The target was a type II toxin-antitoxin system VapC family toxin from Cytophagales.

Target sequence: MTLMRLWMISRTICKCMKYLLDMHVLLWLLEDDTLIPVETLINLKKPVNRLSVSIVSIWEIGIKQSLGKLSLTRSIQDIINELPNLSIALMPILPTHIIELTKLPFHHHDPFDRLLIAQSLSEGLTVVSKDAYFPLYSISVKWK

Starting nanobody (both chains numbered sequentially): EVQLVESGGGLVQAGGSLRLSCVASGIDVSITALAWYRQPPGNERDWVATIFAFIIQYADSVKGRFTVSRDNAKNTLYLQMNSLEPEDTATYYCWDNILKIWGQGTLVTVSS

In silico complex, binder last:
Amino acid sequence: MTLMRLWMISRTICKCMKYLLDMHVLLWLLEDDTLIPVETLINLKKPVNRLSVSIVSIWEIGIKQSLGKLSLTRSIQDIINELPNLSIALMPILPTHIIELTKLPFHHHDPFDRLLIAQSLSEGLTVVSKDAYFPLYSISVKWK
Amino acid sequence: EVQLVESGGGLVQAGGSLRLSCVASGIDVSITALAWYRQPPGNERDWVATIFAFIIQYADSVKGRFTVSRDNAKNTLYLQMNSLEPEDTATYYCWDNILKIWGQGTLVTVSS
Repeated sequence: MTLMRLWMISRTICKCMKYLLDMHVLLWLLEDDTLIPVETLINLKKPVNRLSVSIVSIWEIGIKQSLGKLSLTRSIQDIINELPNLSIALMPILPTHIIELTKLPFHHHDPFDRLLIAQSLSEGLTVVSKDAYFPLYSISVKWK
Repeated sequence: EVQLVESGGGLVQAGGSLRLSCVASGIDVSITALAWYRQPPGNERDWVATIFAFIIQYADSVKGRFTVSRDNAKNTLYLQMNSLEPEDTATYYCWDNILKIWGQGTLVTVSS
């Protein structure tokens, strides 16, 4: 196989995906990744792919943990400290995300989900989630 | 434990105003995601408004007439309803989106 053929094959099949994880996918990666479909997990672990989680998901975890509604024993600080070890970027809320949120149709009314959808549209991300509502929006979703 | 208790419903004439209250216990209204829903007689529960942090969103049918606010000192969510119409007749519910819990509801009847 010539270098030209290897280069052409690499360019045509090499696709760098930018993923936005929902809260549950983040927690499964931290605790038990067997709950993630094998094909999805393989894609999440590819070094060329970029993973992110929203500060909104950290907010949701923090509230649920403070109320004893999560089965996790690690603290919110431990979760934040682990993100670099998994090469997961923590995404803030930007004004462009809020502008996009105001344009979204109401297929459902969950404000955490709707903000993730707005962020994915604004930043060109593929959402990783099993939630049945995400595919109803005009976004890219990875699950399976 | 965590509870949401609505109040302030009643009978009002068209064009009138009411303020509904949702008193929360066991969760801080300033950090959770709260919403108002309503169920008209014989119909399904419809979304009215959501408040989460600095973000407030309204259903098109109530924009400009209804206002959501919070009083953090009283741990209370409000729905100020102005220019009420007979089609606003419903049982109004408070909802916590993080915990997925409902209040008991408060009945609003708007007569012509």

All structures and binding effects were computed rather than measured, and may be mistaken.

## Mutant 1

Three binder swaps were combined: isoleucine 27 to leucine, isoleucine 31 to valine and phenylalanine 52 to methionine. Ile27 had touched target Leu67, Ile31 had met Ile63 and hydrogen-bonded through its backbone to Trp59, and Phe52 had rested against Trp59, Pro111 and Phe112. The mutant was predicted to bind about as tightly as the starting design, which remained the reference. Leu27 only grazed Leu67, but the other contacts persisted, consistent with conservative hydrophobic replacements.

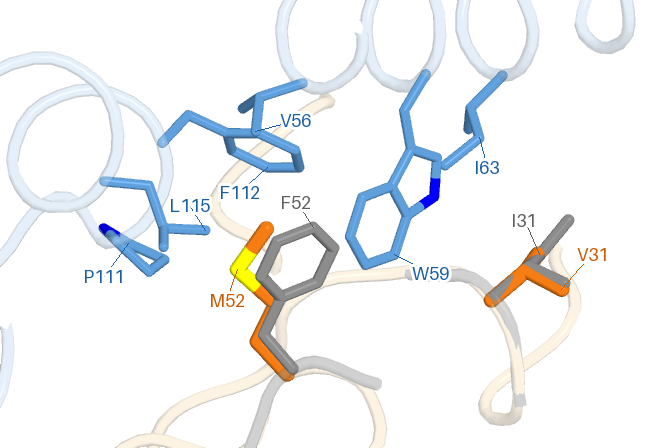
Phenylalanine 52 to methionine and isoleucine 31 to valine near target Trp59, Ile63, Pro111 and Phe112, with old side chains gray, new ones orange and target residues blue. Only one of the repeated predictions is pictured each time, with dashes for its possible hydrogen bonds; some don't hold up in repeat predictions, and the text doesn't count them.

## Mutant 2

Binder glutamine 57, which lay against target Leu101 and Phe106, was changed to glycine. The swap hindered predicted binding and was dropped. No reliable pose emerged, though lost packing and a looser CDR2 loop were plausible causes.

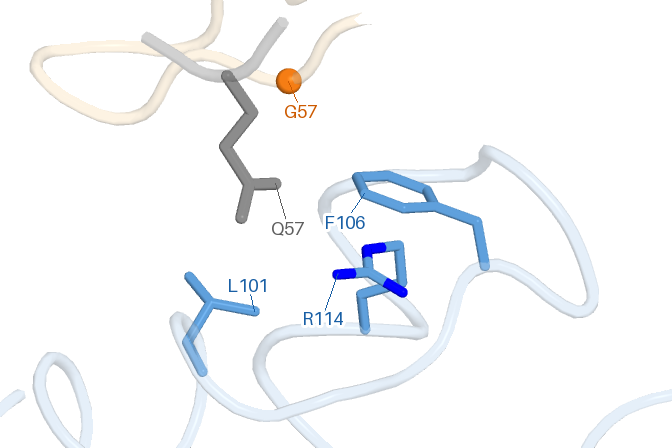
Glutamine 57 to glycine, with target Leu101, Phe106 and Arg114.

## Mutant 3

In binder CDR3, asparagine 97, adjoining target Asp110 and Pro111, was changed to phenylalanine. The modelled complex was far tighter, and this mutant became the reference. Phe97 kept both neighbors and reached His109, while binder Ala33 gained contact with Pro111. Aromatic packing against the histidine and proline rings apparently outweighed losing the binder's Lys100 salt bridge to Asp110 and its Ile55 contact with target Ile98.

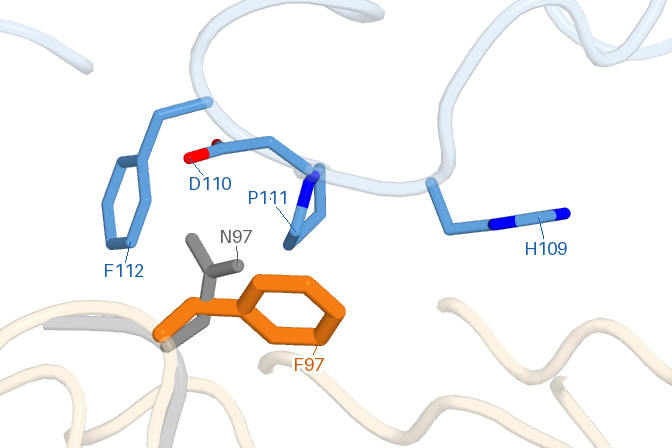
Asparagine 97 to phenylalanine, with target His109, Asp110, Pro111 and Phe112.

## Mutant 4

Binder threonine 32, a CDR1 residue that grazed target Ile63, was changed to asparagine. On its own, the swap appeared to disfavor binding in the model and was discarded. Asn32 brushed Ile63 and Leu67, but such marginal contacts did not explain the decline.

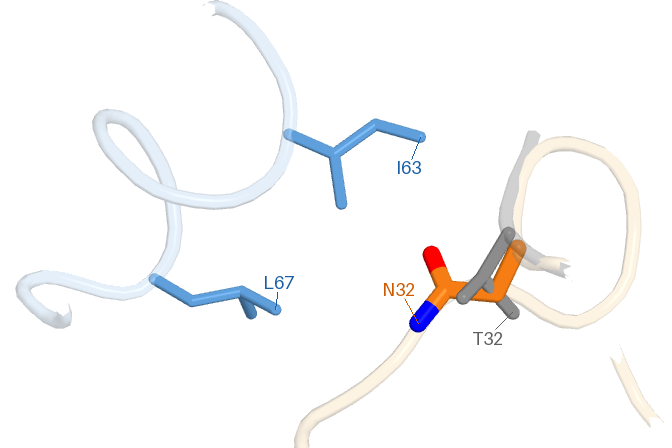
Threonine 32 to asparagine, with target Ile63 and Leu67.

## Mutant 5

This mutant combined binder isoleucine 31 to tryptophan, alanine 53 to methionine and lysine 100 to tyrosine. Ile31 and Ala53 had both met target Trp59, Ile31 also touched Ile63, and Lys100 skimmed Asp110. Expected binding was much weaker than the reference's, and none was kept. No pose was trustworthy. Added bulk near Trp59 may have crowded the interface, but no single swap could be blamed.

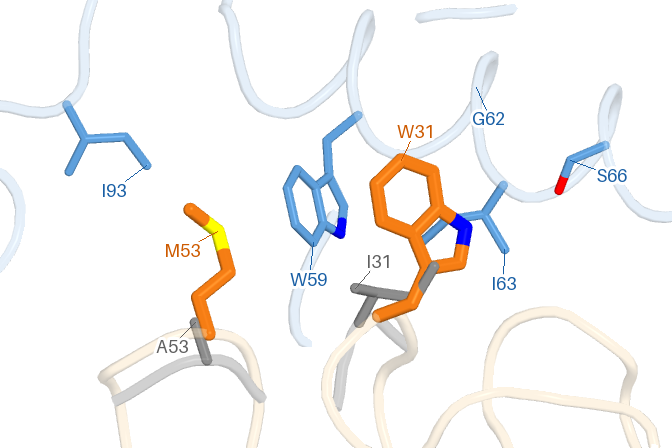
Isoleucine 31 to tryptophan and alanine 53 to methionine, with target Trp59, Gly62, Ile63 and Ser66.

## Mutant 6

In binder CDR2, phenylalanine 52 was changed to leucine. Its ring had contacted target Trp59, Pro111, Phe112 and Leu115. Modelled with the target, this mutant seemed a stronger binder and became the reference. Leu52 retained all but Leu115, and binder Gln57 gained a hydrogen bond to target Arg114. The smaller side chain may have let the loop settle more favorably.

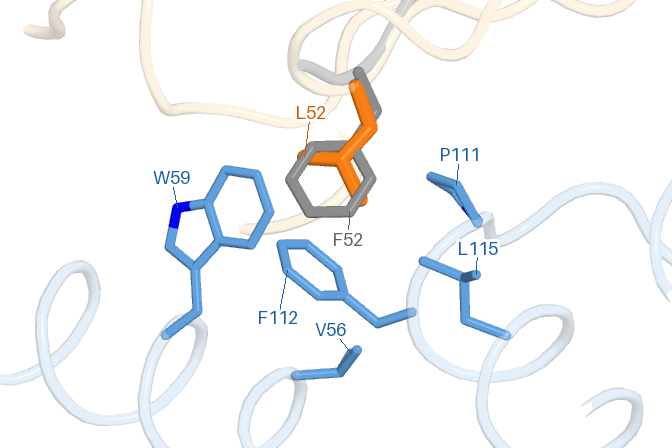
Phenylalanine 52 to leucine, with target Trp59, Pro111, Phe112 and Leu115.

## Mutant 7

Binder leucine 52, nestled against target Trp59, Pro111 and Phe112, was changed to isoleucine. The mutant was predicted to engage the target far less tightly, so leucine stayed. Ile52 kept the same partners, but binder Ile55 lost target Leu115 and Gln57 lost its bond to Arg114. Branching next to the backbone, absent in leucine, phenylalanine and methionine, probably disturbed the loop.

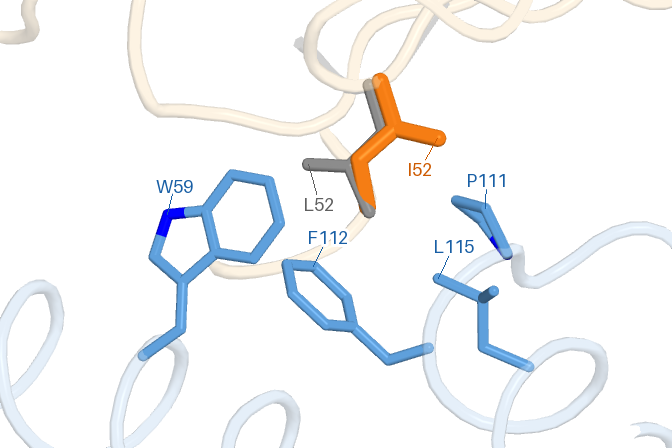
Leucine 52 to isoleucine, with target Trp59, Pro111, Phe112 and Leu115.

## Mutant 8

Binder glutamine 57, which touched target Phe106 and hydrogen-bonded to Arg114, was changed to glutamate. The swap helped predicted binding and entered the reference. Glu57 formed a salt bridge with Arg114 and lay along Leu101 and Phe106. It likely preserved the reach that glycine had lacked while adding a complementary charge.

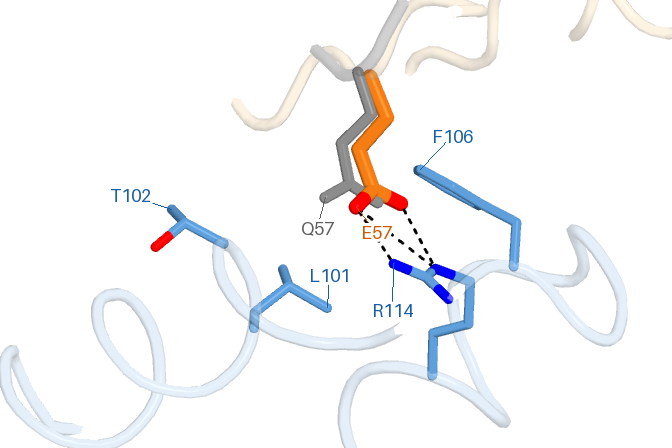
Glutamine 57 to glutamate, with target Leu101, Phe106 and Arg114.

## Mutant 9

Binder leucine 99, in CDR3 against target Leu67 and Lys69, was changed to methionine. The computed complex was about as tight as before, and the reference stood. Met99 made the same contacts, suggesting that either hydrophobic side chain sufficed.

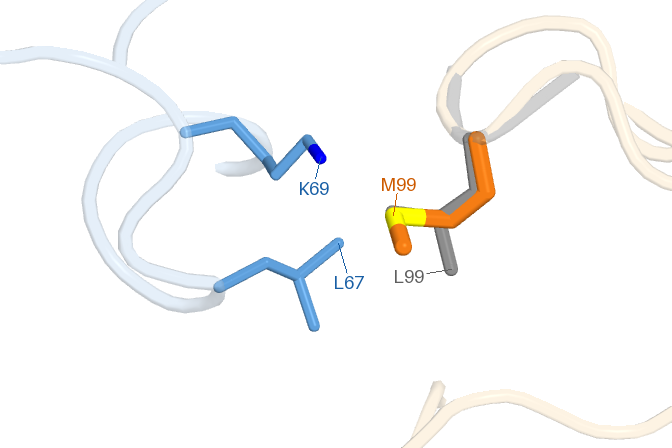
Leucine 99 to methionine, with target Leu67 and Lys69.

## Mutant 10

Binder leucine 52 to isoleucine was tested again, now alongside Glu57. Leu52 had still touched target Trp59, Pro111 and Phe112. The swap appeared to disfavor modelled binding, less severely than before, and was rejected. Contacts were unchanged and offered no explanation, although an awkward branched shape remained plausible.

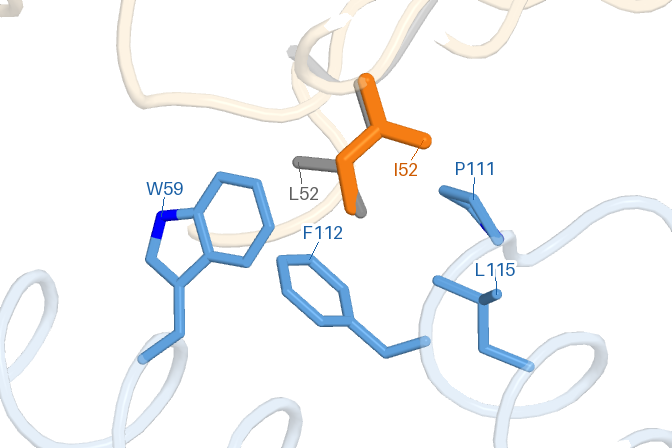
Leucine 52 to isoleucine in the Glu57 background, with target Trp59, Pro111, Phe112 and Leu115.

## Mutant 11

Binder tyrosine 58, a CDR2 residue that only brushed target Phe106, was changed to phenylalanine. Expected binding was on par with the reference, which was retained. Phe58 made no persistent target contact, so the hydroxyl had probably contributed little.

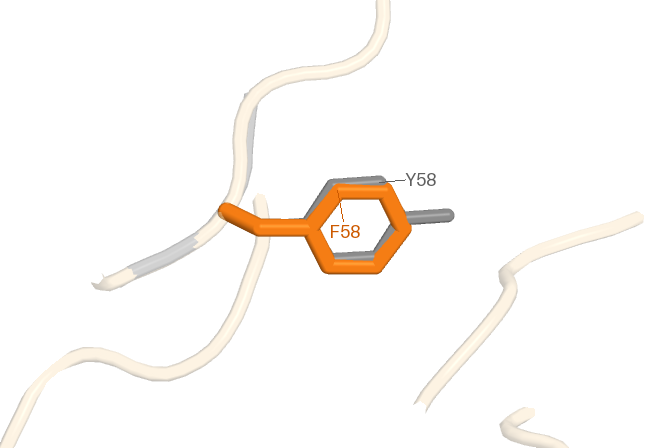
Tyrosine 58 to phenylalanine, with no target residue near enough to draw.

## Mutant 12

Binder threonine 50, resting on target Pro111 from CDR2, was changed to aspartate. In the model this mutant was a much weaker binder, and it was set aside. Asp50 only skimmed His109 and Pro111, and binder Ala33 lost Pro111. Burying a carboxylate against proline, near the acidic target Asp110, was probably costly.

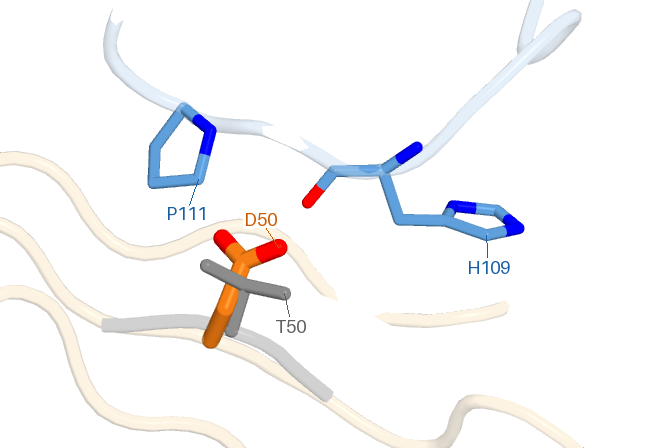
Threonine 50 to aspartate, with target His109 and Pro111.

## Mutant 13

Binder phenylalanine 97, lying over target His109, Asp110 and Pro111, was changed to tryptophan. The mutant was predicted to bind about as tightly as the reference, so phenylalanine stayed. Trp97 covered the same residues, while binder Ala33 lost Pro111. An aromatic face seemed useful here, but a larger one brought no net gain.

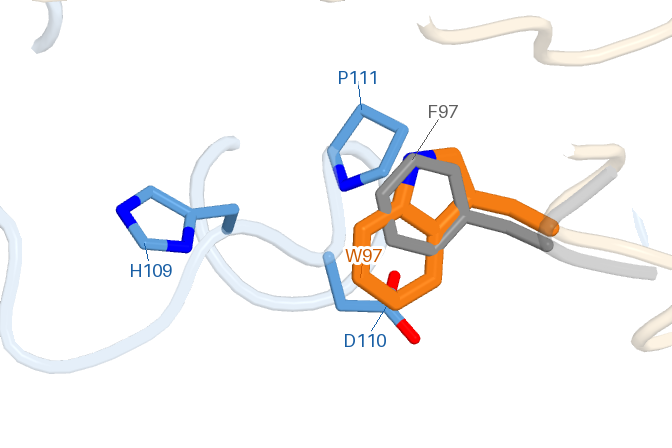
Phenylalanine 97 to tryptophan, with target His109, Asp110 and Pro111.

## Mutant 14

The binder swaps were alanine 53 to isoleucine, isoleucine 55 to tyrosine and isoleucine 98 to glutamine. Ala53 had touched target Trp59, and Ile55 had met target Ile98, Leu101 and Leu115. The binder's own Ile98 had contacted Ile63, Lys64 and Phe112. Together they severely hindered predicted binding and were abandoned. No dependable pose was obtained. Crowding in CDR2 or new polarity against a hydrophobic surface could each have contributed.

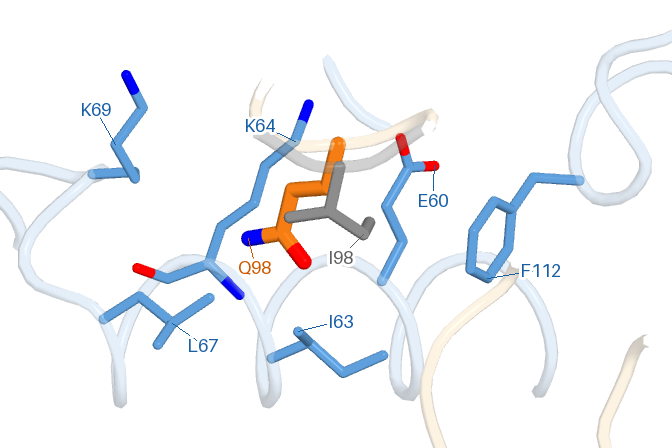
Isoleucine 98 to glutamine, laid onto the reference pose, with target Ile63, Lys64 and Phe112.

## Mutant 15

Binder isoleucine 27, in CDR1 against target Leu67, was changed to glutamate. The modelled complex was weaker, and isoleucine was kept. Glu27 found no stable partner. Binder Thr32 gained target Ile63, but Ile31 lost its backbone bond to Trp59 and Ala33 lost Pro111. Replacing a hydrophobic anchor with a charge probably shifted CDR1.

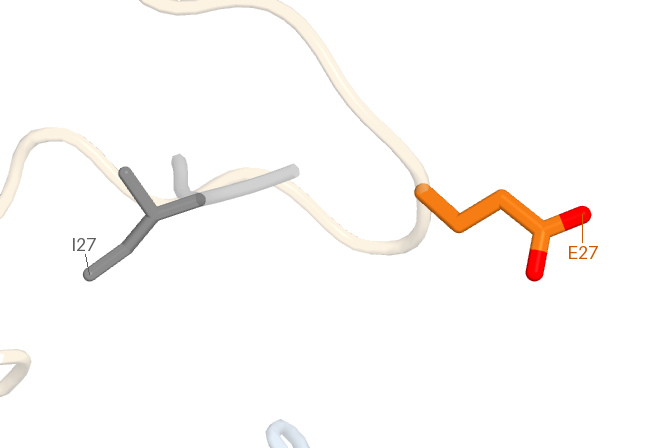
Isoleucine 27 to glutamate, with the reference laid onto the mutant's pose and no target residue near enough to draw.

## Mutant 16

This mutant combined binder alanine 33 to glycine, alanine 53 to glycine and leucine 99 to methionine. Ala33 had touched target Pro111 and Phe112, Ala53 had met Trp59, and Leu99 had contacted Leu67 and Lys69. The combination appeared to favor predicted binding and became the reference. Both glycines only grazed their partners, while Met99 kept its contacts. Because Met99 alone had been neutral, the glycines may have relieved crowding or freed the backbone, but neither was tested separately.

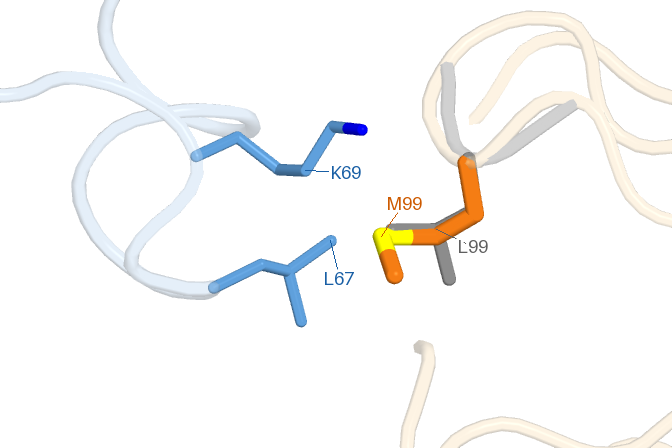
Leucine 99 to methionine, with target Leu67 and Lys69.

## The resulting design

Mutant 16 was the best overall, with a confidently modelled interface and far stronger predicted binding than the start. It carried Gly33, Leu52, Gly53, Glu57, Phe97 and Met99.

Final sequence: EVQLVESGGGLVQAGGSLRLSCVASGIDVSITGLAWYRQPPGNERDWVATILGFIIEYADSVKGRFTVSRDNAKNTLYLQMNSLEPEDTATYYCWDFIMKIWGQGTLVTVSS

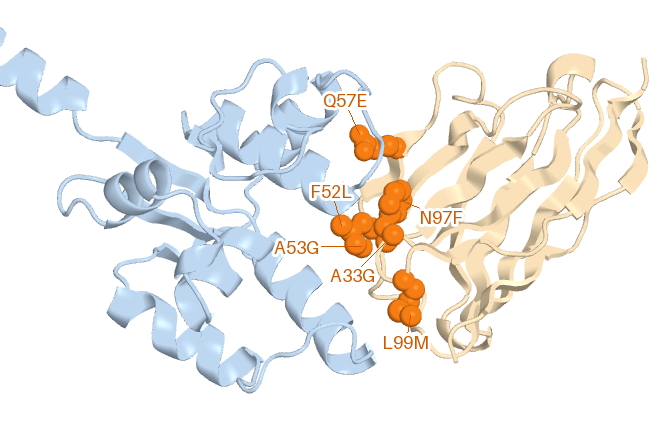
The final complex, with the target pale blue, the binder pale orange and side chains differing from the start as orange spheres.

The predictions favored a largely hydrophobic interface with a well-placed charge. They preferred an aromatic at binder position 97 over target His109, Asp110 and Pro111, leucine at 52 against Trp59, Pro111 and Phe112, and glutamate at 57 opposite Arg114. Binder Ile27, Ile31, Ile98 and Met99 covered the target stretch from Trp59 to Lys69, while Ile55 met target Ile98, Leu101 and Leu115. Framework Trp47 lay against Phe106 and His109, and Thr50 against Pro111.

The models disfavored acidic residues at binder positions 27 and 50, asparagine at 32, isoleucine at 52 and glycine at 57. Small side chains at 33 and 53 and no added bulk near target Trp59 also seemed preferable, although that evidence came only from combined swaps.